The surface this binder covers is formed mainly by two helical stretches of its target, an OmpR/PhoB-type domain-containing protein from Pandoraea. Aromatic and aliphatic side chains make up a hydrophobic patch there, with charged residues alongside. The binder is a three-helix miniprotein of 82 residues. All structures and binding outcomes here are predicted by computation, and none is measured in an assay.

Target sequence: MVIVLLTRSKTLRAVVSVLEQGTGDCRVVDFDDRIELIRYLSLRANADLVVIDADTDAQAIPFLATWRDCHARHDLPILVTGQYLCATVMRDALASGVDDIVAGALSLDELQARAQRCVARRRMHELESTIIEYGGYRFDKANCRCTREGSLIHLTAYEFAMAWLFFSHPGAVLSRPRISEKIWGDEASAREPSALTRHINQLRRKLGLSGGGPVALRAVYASGYRLDGPRDVRH

Starting binder sequence: RKKEKREEVRLTYNAVKRRFERLLRLIRKALRGDGDEEDLKKYKRKLKRLLDFAREYANHFDNDELKDLVDFFLRVYRRILR

Predicted complex (target, then binder):
Amino acid sequence: MVIVLLTRSKTLRAVVSVLEQGTGDCRVVDFDDRIELIRYLSLRANADLVVIDADTDAQAIPFLATWRDCHARHDLPILVTGQYLCATVMRDALASGVDDIVAGALSLDELQARAQRCVARRRMHELESTIIEYGGYRFDKANCRCTREGSLIHLTAYEFAMAWLFFSHPGAVLSRPRISEKIWGDEASAREPSALTRHINQLRRKLGLSGGGPVALRAVYASGYRLDGPRDVRH
Amino acid sequence: RKKEKREEVRLTYNAVKRRFERLLRLIRKALRGDGDEEDLKKYKRKLKRLLDFAREYANHFDNDELKDLVDFFLRVYRRILR
Repeated sequence: MVIVLLTRSKTLRAVVSVLEQGTGDCRVVDFDDRIELIRYLSLRANADLVVIDADTDAQAIPFLATWRDCHARHDLPILVTGQYLCATVMRDALASGVDDIVAGALSLDELQARAQRCVARRRMHELESTIIEYGGYRFDKANCRCTREGSLIHLTAYEFAMAWLFFSHPGAVLSRPRISEKIWGDEASAREPSALTRHINQLRRKLGLSGGGPVALRAVYASGYRLDGPRDVRH
Repeated sequence: RKKEKREEVRLTYNAVKRRFERLLRLIRKALRGDGDEEDLKKYKRKLKRLLDFAREYANHFDNDELKDLVDFFLRVYRRILR
């Protein structure tokens, strides 16, 4: 588990450094500047949780939440802590959709337990999030329905799961192993290498993602596939 | 490093652009009566947060292209509200 921490508190840093020693499975990367923190997140996609010390920078709360929305990082929970969280900060944190708010002194055991809960809740919330709208497409996960400009497109369960994965991460390069694992789980290694390509090409055809419309599903050589939005395909 | 800094700025520009386009589409839909009034208030709040984020980011890196993008989408938003 990689925790990215925003704080200028030497005391909090010292307390959190003990967490890294405890299990060996938790690593903390800390910053005192919100822009350097989002640069780390953008360039190194290994973070599992963001912790904001609101006593250091309460305005980082809406800033990070907005960054998360822009980059479609719905997998990334945000935890807010601080000794003196006033009502305004609490209200802003709730309005920003942060995952947990912990006032007062936070023990290492409590931090670890809350971190695990935030990660698990985000994973469950992602499974229970029901609507994506992007580029004239609408996906209803609860009913496994896809429409384009209001017209129903019939997808198999595999095709819907694959479309959902790409439309949940627009602009992100998704590797072939990651796509296969999301679609087939533990059976991904038992599939022939060409099976993914066949499903991708069928999805392209059914959804019209070959490059003639506002959204395209592009192969990225030696890396995987990327869903490109209206700016990237507009000519 | 300068290459990583330019790459991160480019990624942020594209992400902000896509988010503006999505929020404006949702606001248009809500204004046509395809959503409730609470959805419209939520989307307007998110758009204001996006404007604040993008301006702060553009100013920090002195990025004229991102500043121009923010100004463009603000004009589109004002036109939609007429």

In the starting model, binder helix 2 sets F53 against target I38, F63, T66 and W67, and its K46 and E56 form salt bridges with target D69 and R34, respectively. Binder helix 1 runs from target R39 and L43 across to C70 and H71. Each candidate is made from the best design so far, called the reference, and is compared with it.

The first candidate swaps V to L at position 16, a change predicted to reduce affinity sharply. Binder V16, on helix 1, only grazes target C70, and with leucine the binder cannot be placed reliably. The longer side chain may not fit, but there are no new contacts to confirm this.

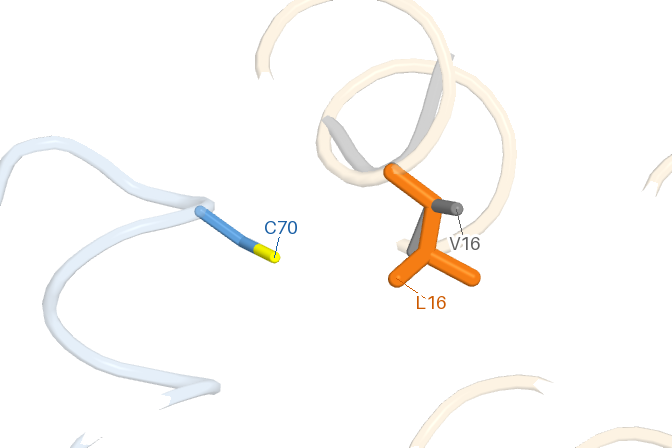
V to L at position 16 is overlaid on the reference pose near target C70, with the old side chain gray, the new one orange and target residues blue. Only one of the repeated predictions is pictured each time, with dashes for its possible hydrogen bonds; the text follows the consensus of the predictions, so the two can differ.

Swapping Y to E at position 13 together with H to F at position 60 gives a much weaker predicted binder. Position 13, on helix 1, has no lasting contact with the target in either form, while both rings at position 60, on helix 2, rest on target I35. The binder shifts, gaining a salt bridge from its E8 to target R39 and losing the one from its K46 to target D69. Neither swap can be blamed alone.

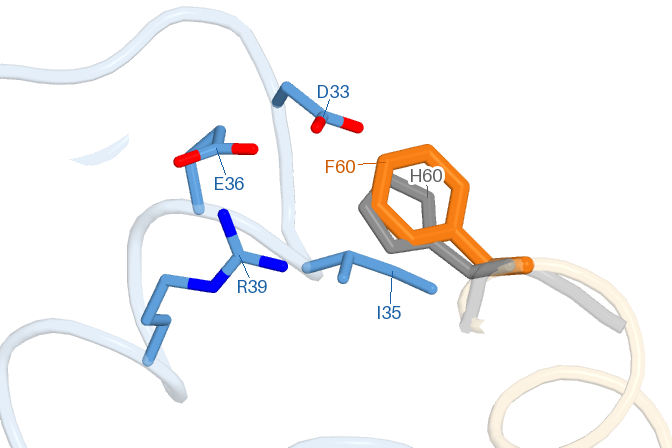
H to F at position 60 is shown in the candidate's pose with target D33, I35, E36 and R39.

After R to G at position 1, modelled binding is on par with the reference. This terminal loop residue only brushes target R39, and glycine makes no consistent contact. The pose moves so that binder E8 pairs with R39 while binder K5 brings a like charge near it, effects that may offset each other. The starting design remains the reference.

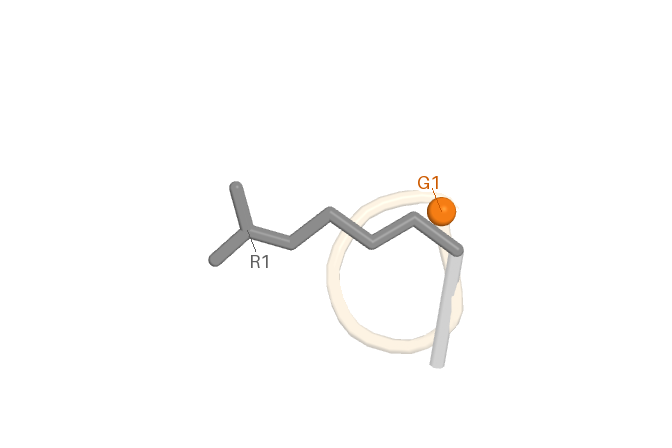
R to G at position 1 is shown with no target residue near enough to draw.

With Y to V at position 57, the design ends up binding better in the prediction. On helix 2, the tyrosine lies against target I38, whereas the valine meets target F63. The binder also resettles, and its E8 trades packing on target S42 and L43 for a hydrogen bond to S42. A compact hydrophobic side chain plausibly lets the helix sit more comfortably on the patch. V57 is carried forward.

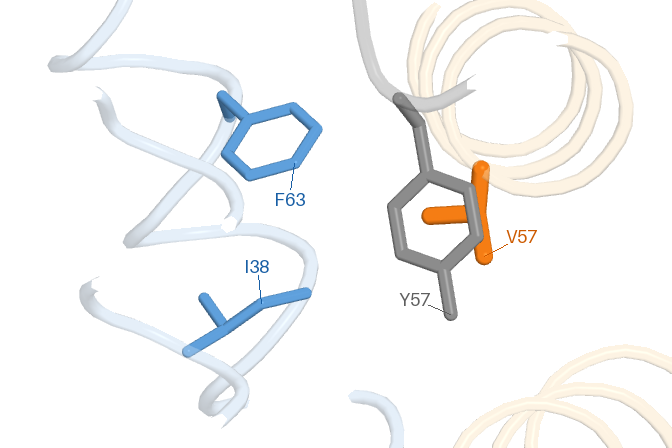
Y to V at position 57 is shown with target I38 and F63.

The next candidate combines T to V at position 12 with F to L at position 53, and its computed affinity falls steeply. In the reference, binder T12 has no regular target partner, but F53 touches target I38, F63, T66 and W67. The candidate yields no trustworthy pose. Losing a broad ring from this partly aromatic cluster is the likely cause, although the swap on helix 1 may contribute.

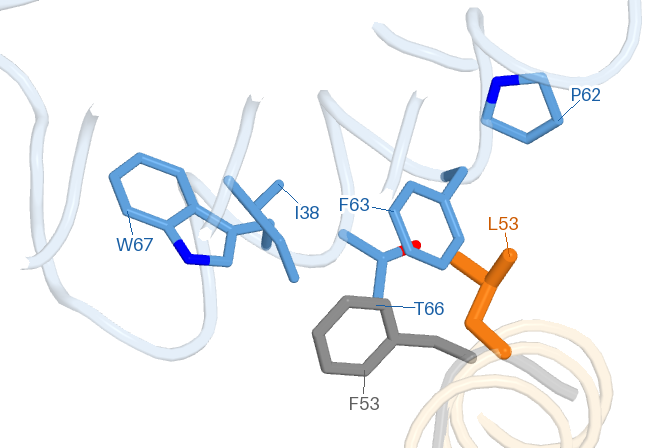
F to L at position 53 is overlaid on the reference pose among target I38, P62, F63, T66 and W67.

Swapping F to Y at position 61 makes a stronger predicted binder. The phenylalanine, on helix 2, leans on target I35 and R39. Tyrosine keeps the I35 contact and hydrogen bonds to R39, which suggests that a ring with a polar tip suits this border between hydrophobic and charged surface. On helix 1, binder E4 and E7 now reach target L43, and E4 forms a salt bridge with target R44. Y61 joins V57 in the reference.

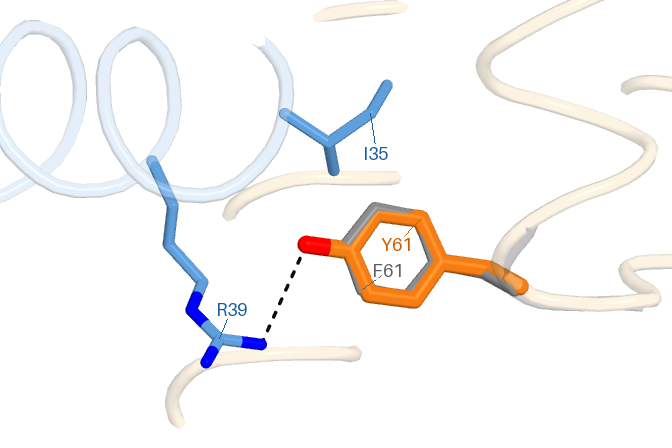
F to Y at position 61 is shown in the candidate's pose with target I35 and R39.

After E to F at position 8 and I to A at position 80, binding is expected to be better than that of the reference. Binder E8, on helix 1, lies against target R39, while F8 spreads over I38, R39 and S42 in an adjusted pose. Position 80, on helix 3, stays out of regular contact with the target. Wider nonpolar coverage by the ring is a reasonable explanation, but the two swaps are not separated here. Both are carried forward.

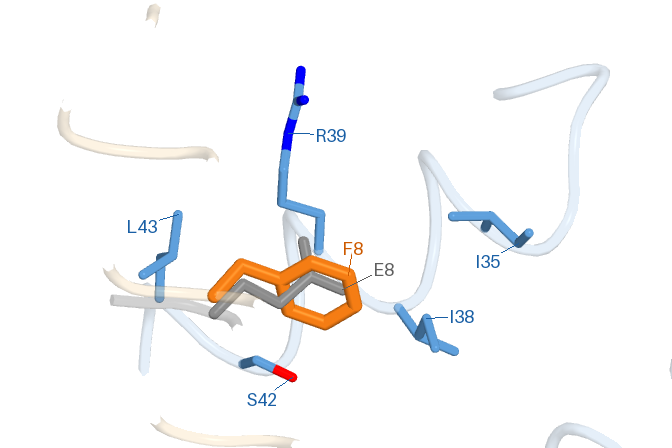
E to F at position 8 is shown with target I35, I38, R39, S42 and L43.

As for E to D at position 56, the modelled design binds about as well as before. The glutamate on helix 2 lies along target R34, I35 and F63 and pairs with the charge of R34. The shorter aspartate keeps only the salt bridge, while binder Y61 gains a hydrogen bond to target E36. The charge may matter more than the reach, or the new bond may compensate. The reference keeps E56.

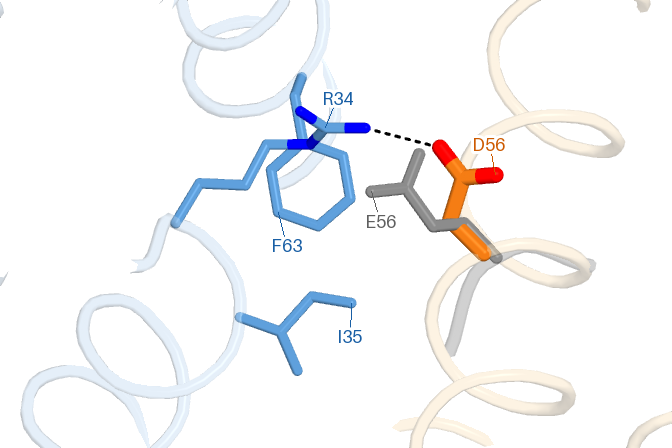
E to D at position 56 is shown with target R34, I35 and F63.

The swap of H to R at position 60 is predicted to be affinity-neutral. Histidine rests on target I35 and hydrogen bonds to E36. Arginine keeps I35 and forms salt bridges with target D33 and E36, but binder E56 loses its packing against target R34. Surface salt bridges often yield little, because the charges must shed water and a flexible side chain must settle, and that may apply here. H60 stays.

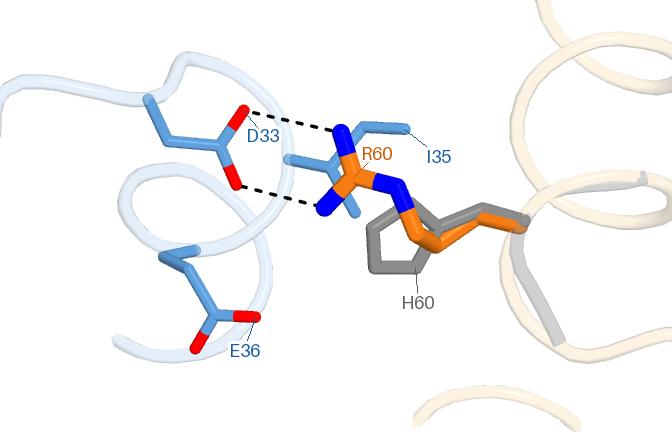
H to R at position 60 is shown in the candidate's pose with target D33, I35 and E36.

A candidate with F to V at position 8 is computed to be about as effective a binder as the reference. Valine touches target R39 and L43, giving up I38 and S42. Elsewhere, binder L11 and V57 settle on target S42 and F63, respectively, while target R39 loses its packing with K5 and its hydrogen bond with Y61. The ring is thus apparently dispensable, perhaps because neighbors take up the slack. The reference retains F8.

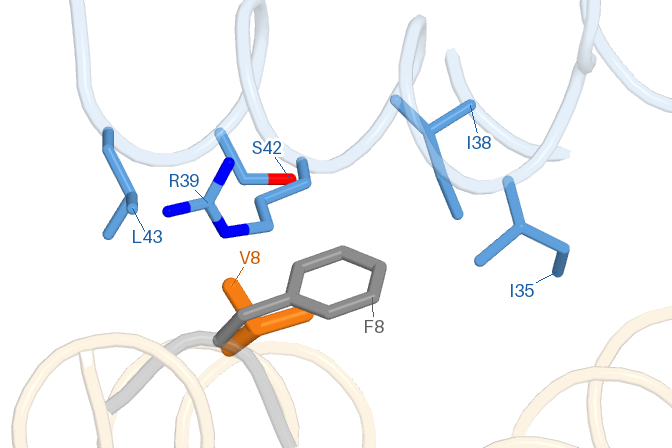
F to V at position 8 is shown with target I35, I38, R39, S42 and L43.

Predicted binding after E to A at position 7 is level with the reference. The glutamate on helix 1 rests against target L43, which alanine scarcely reaches. That contact seems to contribute little, and the swap is not kept.

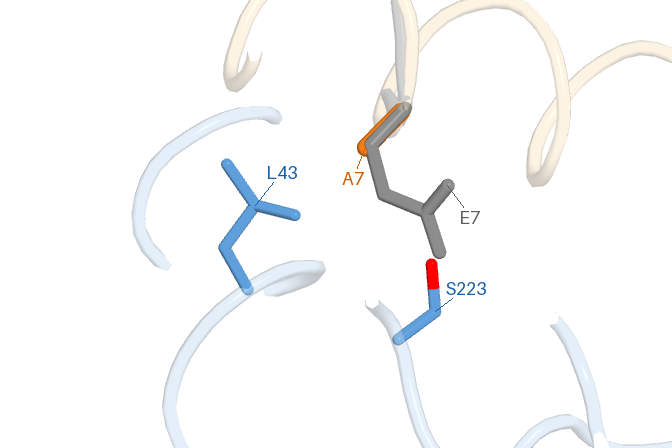
E to A at position 7 is shown in the candidate's pose with target L43 and S223.

With E to R at position 4, the design is expected to bind about as well as before. Both side chains reach from helix 1 to target L43, but reversing the charge removes the salt bridge to target R44. That pairing therefore appears optional. The reference is unchanged.

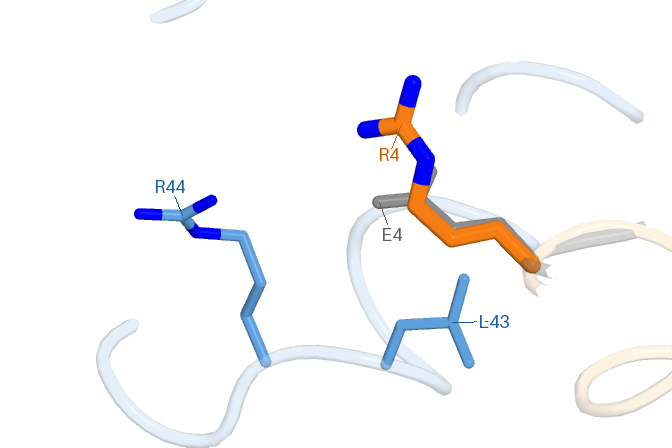
E to R at position 4 is shown with target L43 and R44.

Swapping H to V at position 60 is a neutral change in modelled affinity. Valine still covers target I35 but cannot hydrogen bond to E36 through its side chain, and binder E56 stops packing against target R34. Since histidine, arginine and valine fare alike, polar bonds from this position seem unnecessary. H60 again stays.

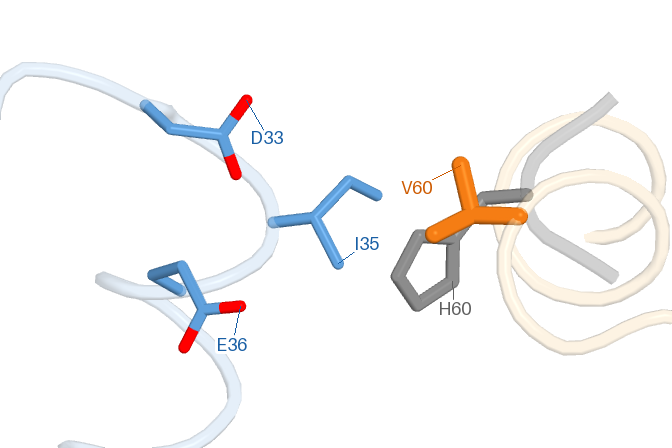
H to V at position 60 is shown with target D33, I35 and E36.

Combining L to M at position 11 with R to H at position 49 gives a roughly equal predicted binder. On helix 1, leucine only skims target S42, L43 and H71, whereas methionine sits against S42. On helix 2, histidine meets target P62 as arginine does. The pose shifts and binder R19 gains packing on target D69, but the added contacts bring no clear benefit, and neither swap is kept.

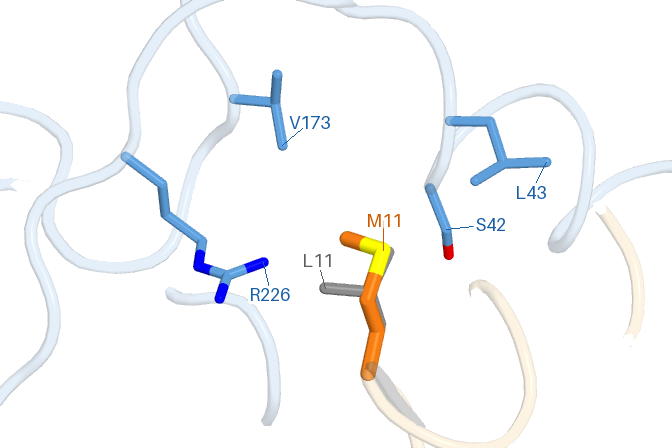
L to M at position 11 is shown in the candidate's pose with target S42, L43, V173 and R226.

When L to M at position 11 comes with R to Y at position 19, computed binding is on par with the reference. Binder M11 again meets target S42. Farther along helix 1, tyrosine replaces the salt bridge to target D69 with packing and keeps the C70 contact, while binder L50 also settles on C70. The added packing may balance the lost charge pair. The reference stands.

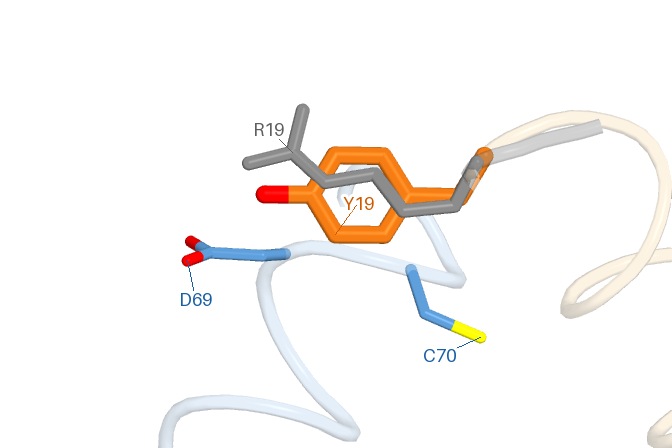
R to Y at position 19 is shown with target D69 and C70.

With L to V at position 50 and V to Y at position 57, the design ends up binding far worse in the prediction. On helix 2, L50 grazes target T66 and C70, and V50 rests on C70. Binder V57 by now only skims target I35, I38 and F63, and Y57 just brushes I38. Binder E4 pairs with target R39 and F8 reaches L43, but K5 leaves R39 and K46 loses its salt bridge to target D69. These contacts do not clearly explain so large a drop. It agrees with the earlier preference for valine at position 57, though position 50 may share responsibility.

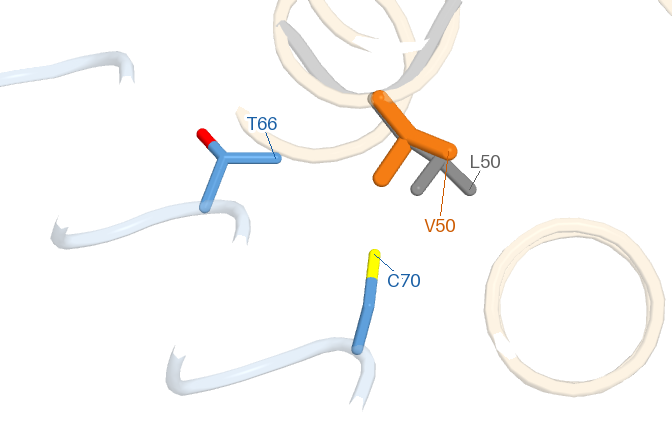
L to V at position 50 is shown in the candidate's pose with target T66 and C70.

The best design overall carries Y to V at position 57, F to Y at position 61, E to F at position 8 and I to A at position 80. It is predicted to bind far better than the start, with a confidently modelled interface.

Final binder sequence: RKKEKREFVRLTYNAVKRRFERLLRLIRKALRGDGDEEDLKKYKRKLKRLLDFAREVANHYDNDELKDLVDFFLRVYRRALR

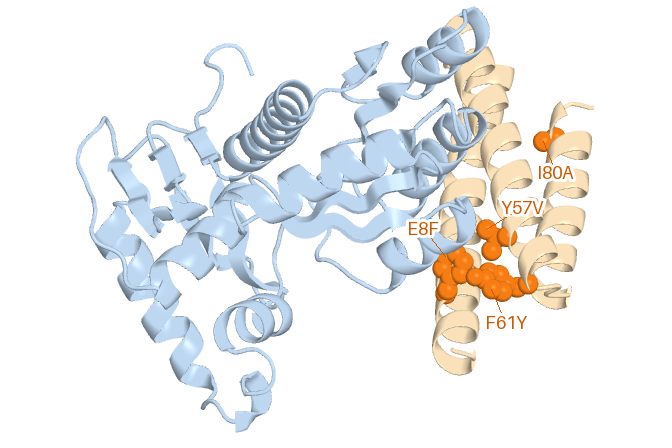
The final complex is shown with the target pale blue, the binder pale orange and the side chains that differ from the start as orange spheres.

For this target, the predictions favor a hydrophobic center carried by binder helix 2: an aromatic ring at position 53 against target I38, F63, T66 and W67, a compact valine at position 57, and a tyrosine at position 61 that covers target I35 and hydrogen bonds to R39. On helix 1, phenylalanine and valine serve about equally at position 8, beside target R39, although the gain from a nonpolar residue there is never separated from that of alanine at position 80.

Around that center, the predictions accept either acid at position 56 facing target R34, and varied side chains at position 60 on target I35. The swaps tried at binder positions 1, 4, 7, 11, 19 and 49 make little difference. Binder K46 opposite target D69 seems worth keeping, since that salt bridge disappears in two candidates with much poorer predicted binding, though it is never tested directly. The predictions disfavor leucine at position 16 and tyrosine at position 57. They also warn against three pairs whose members may not be equally at fault: V12 with L53, E13 with F60, and V50 with Y57.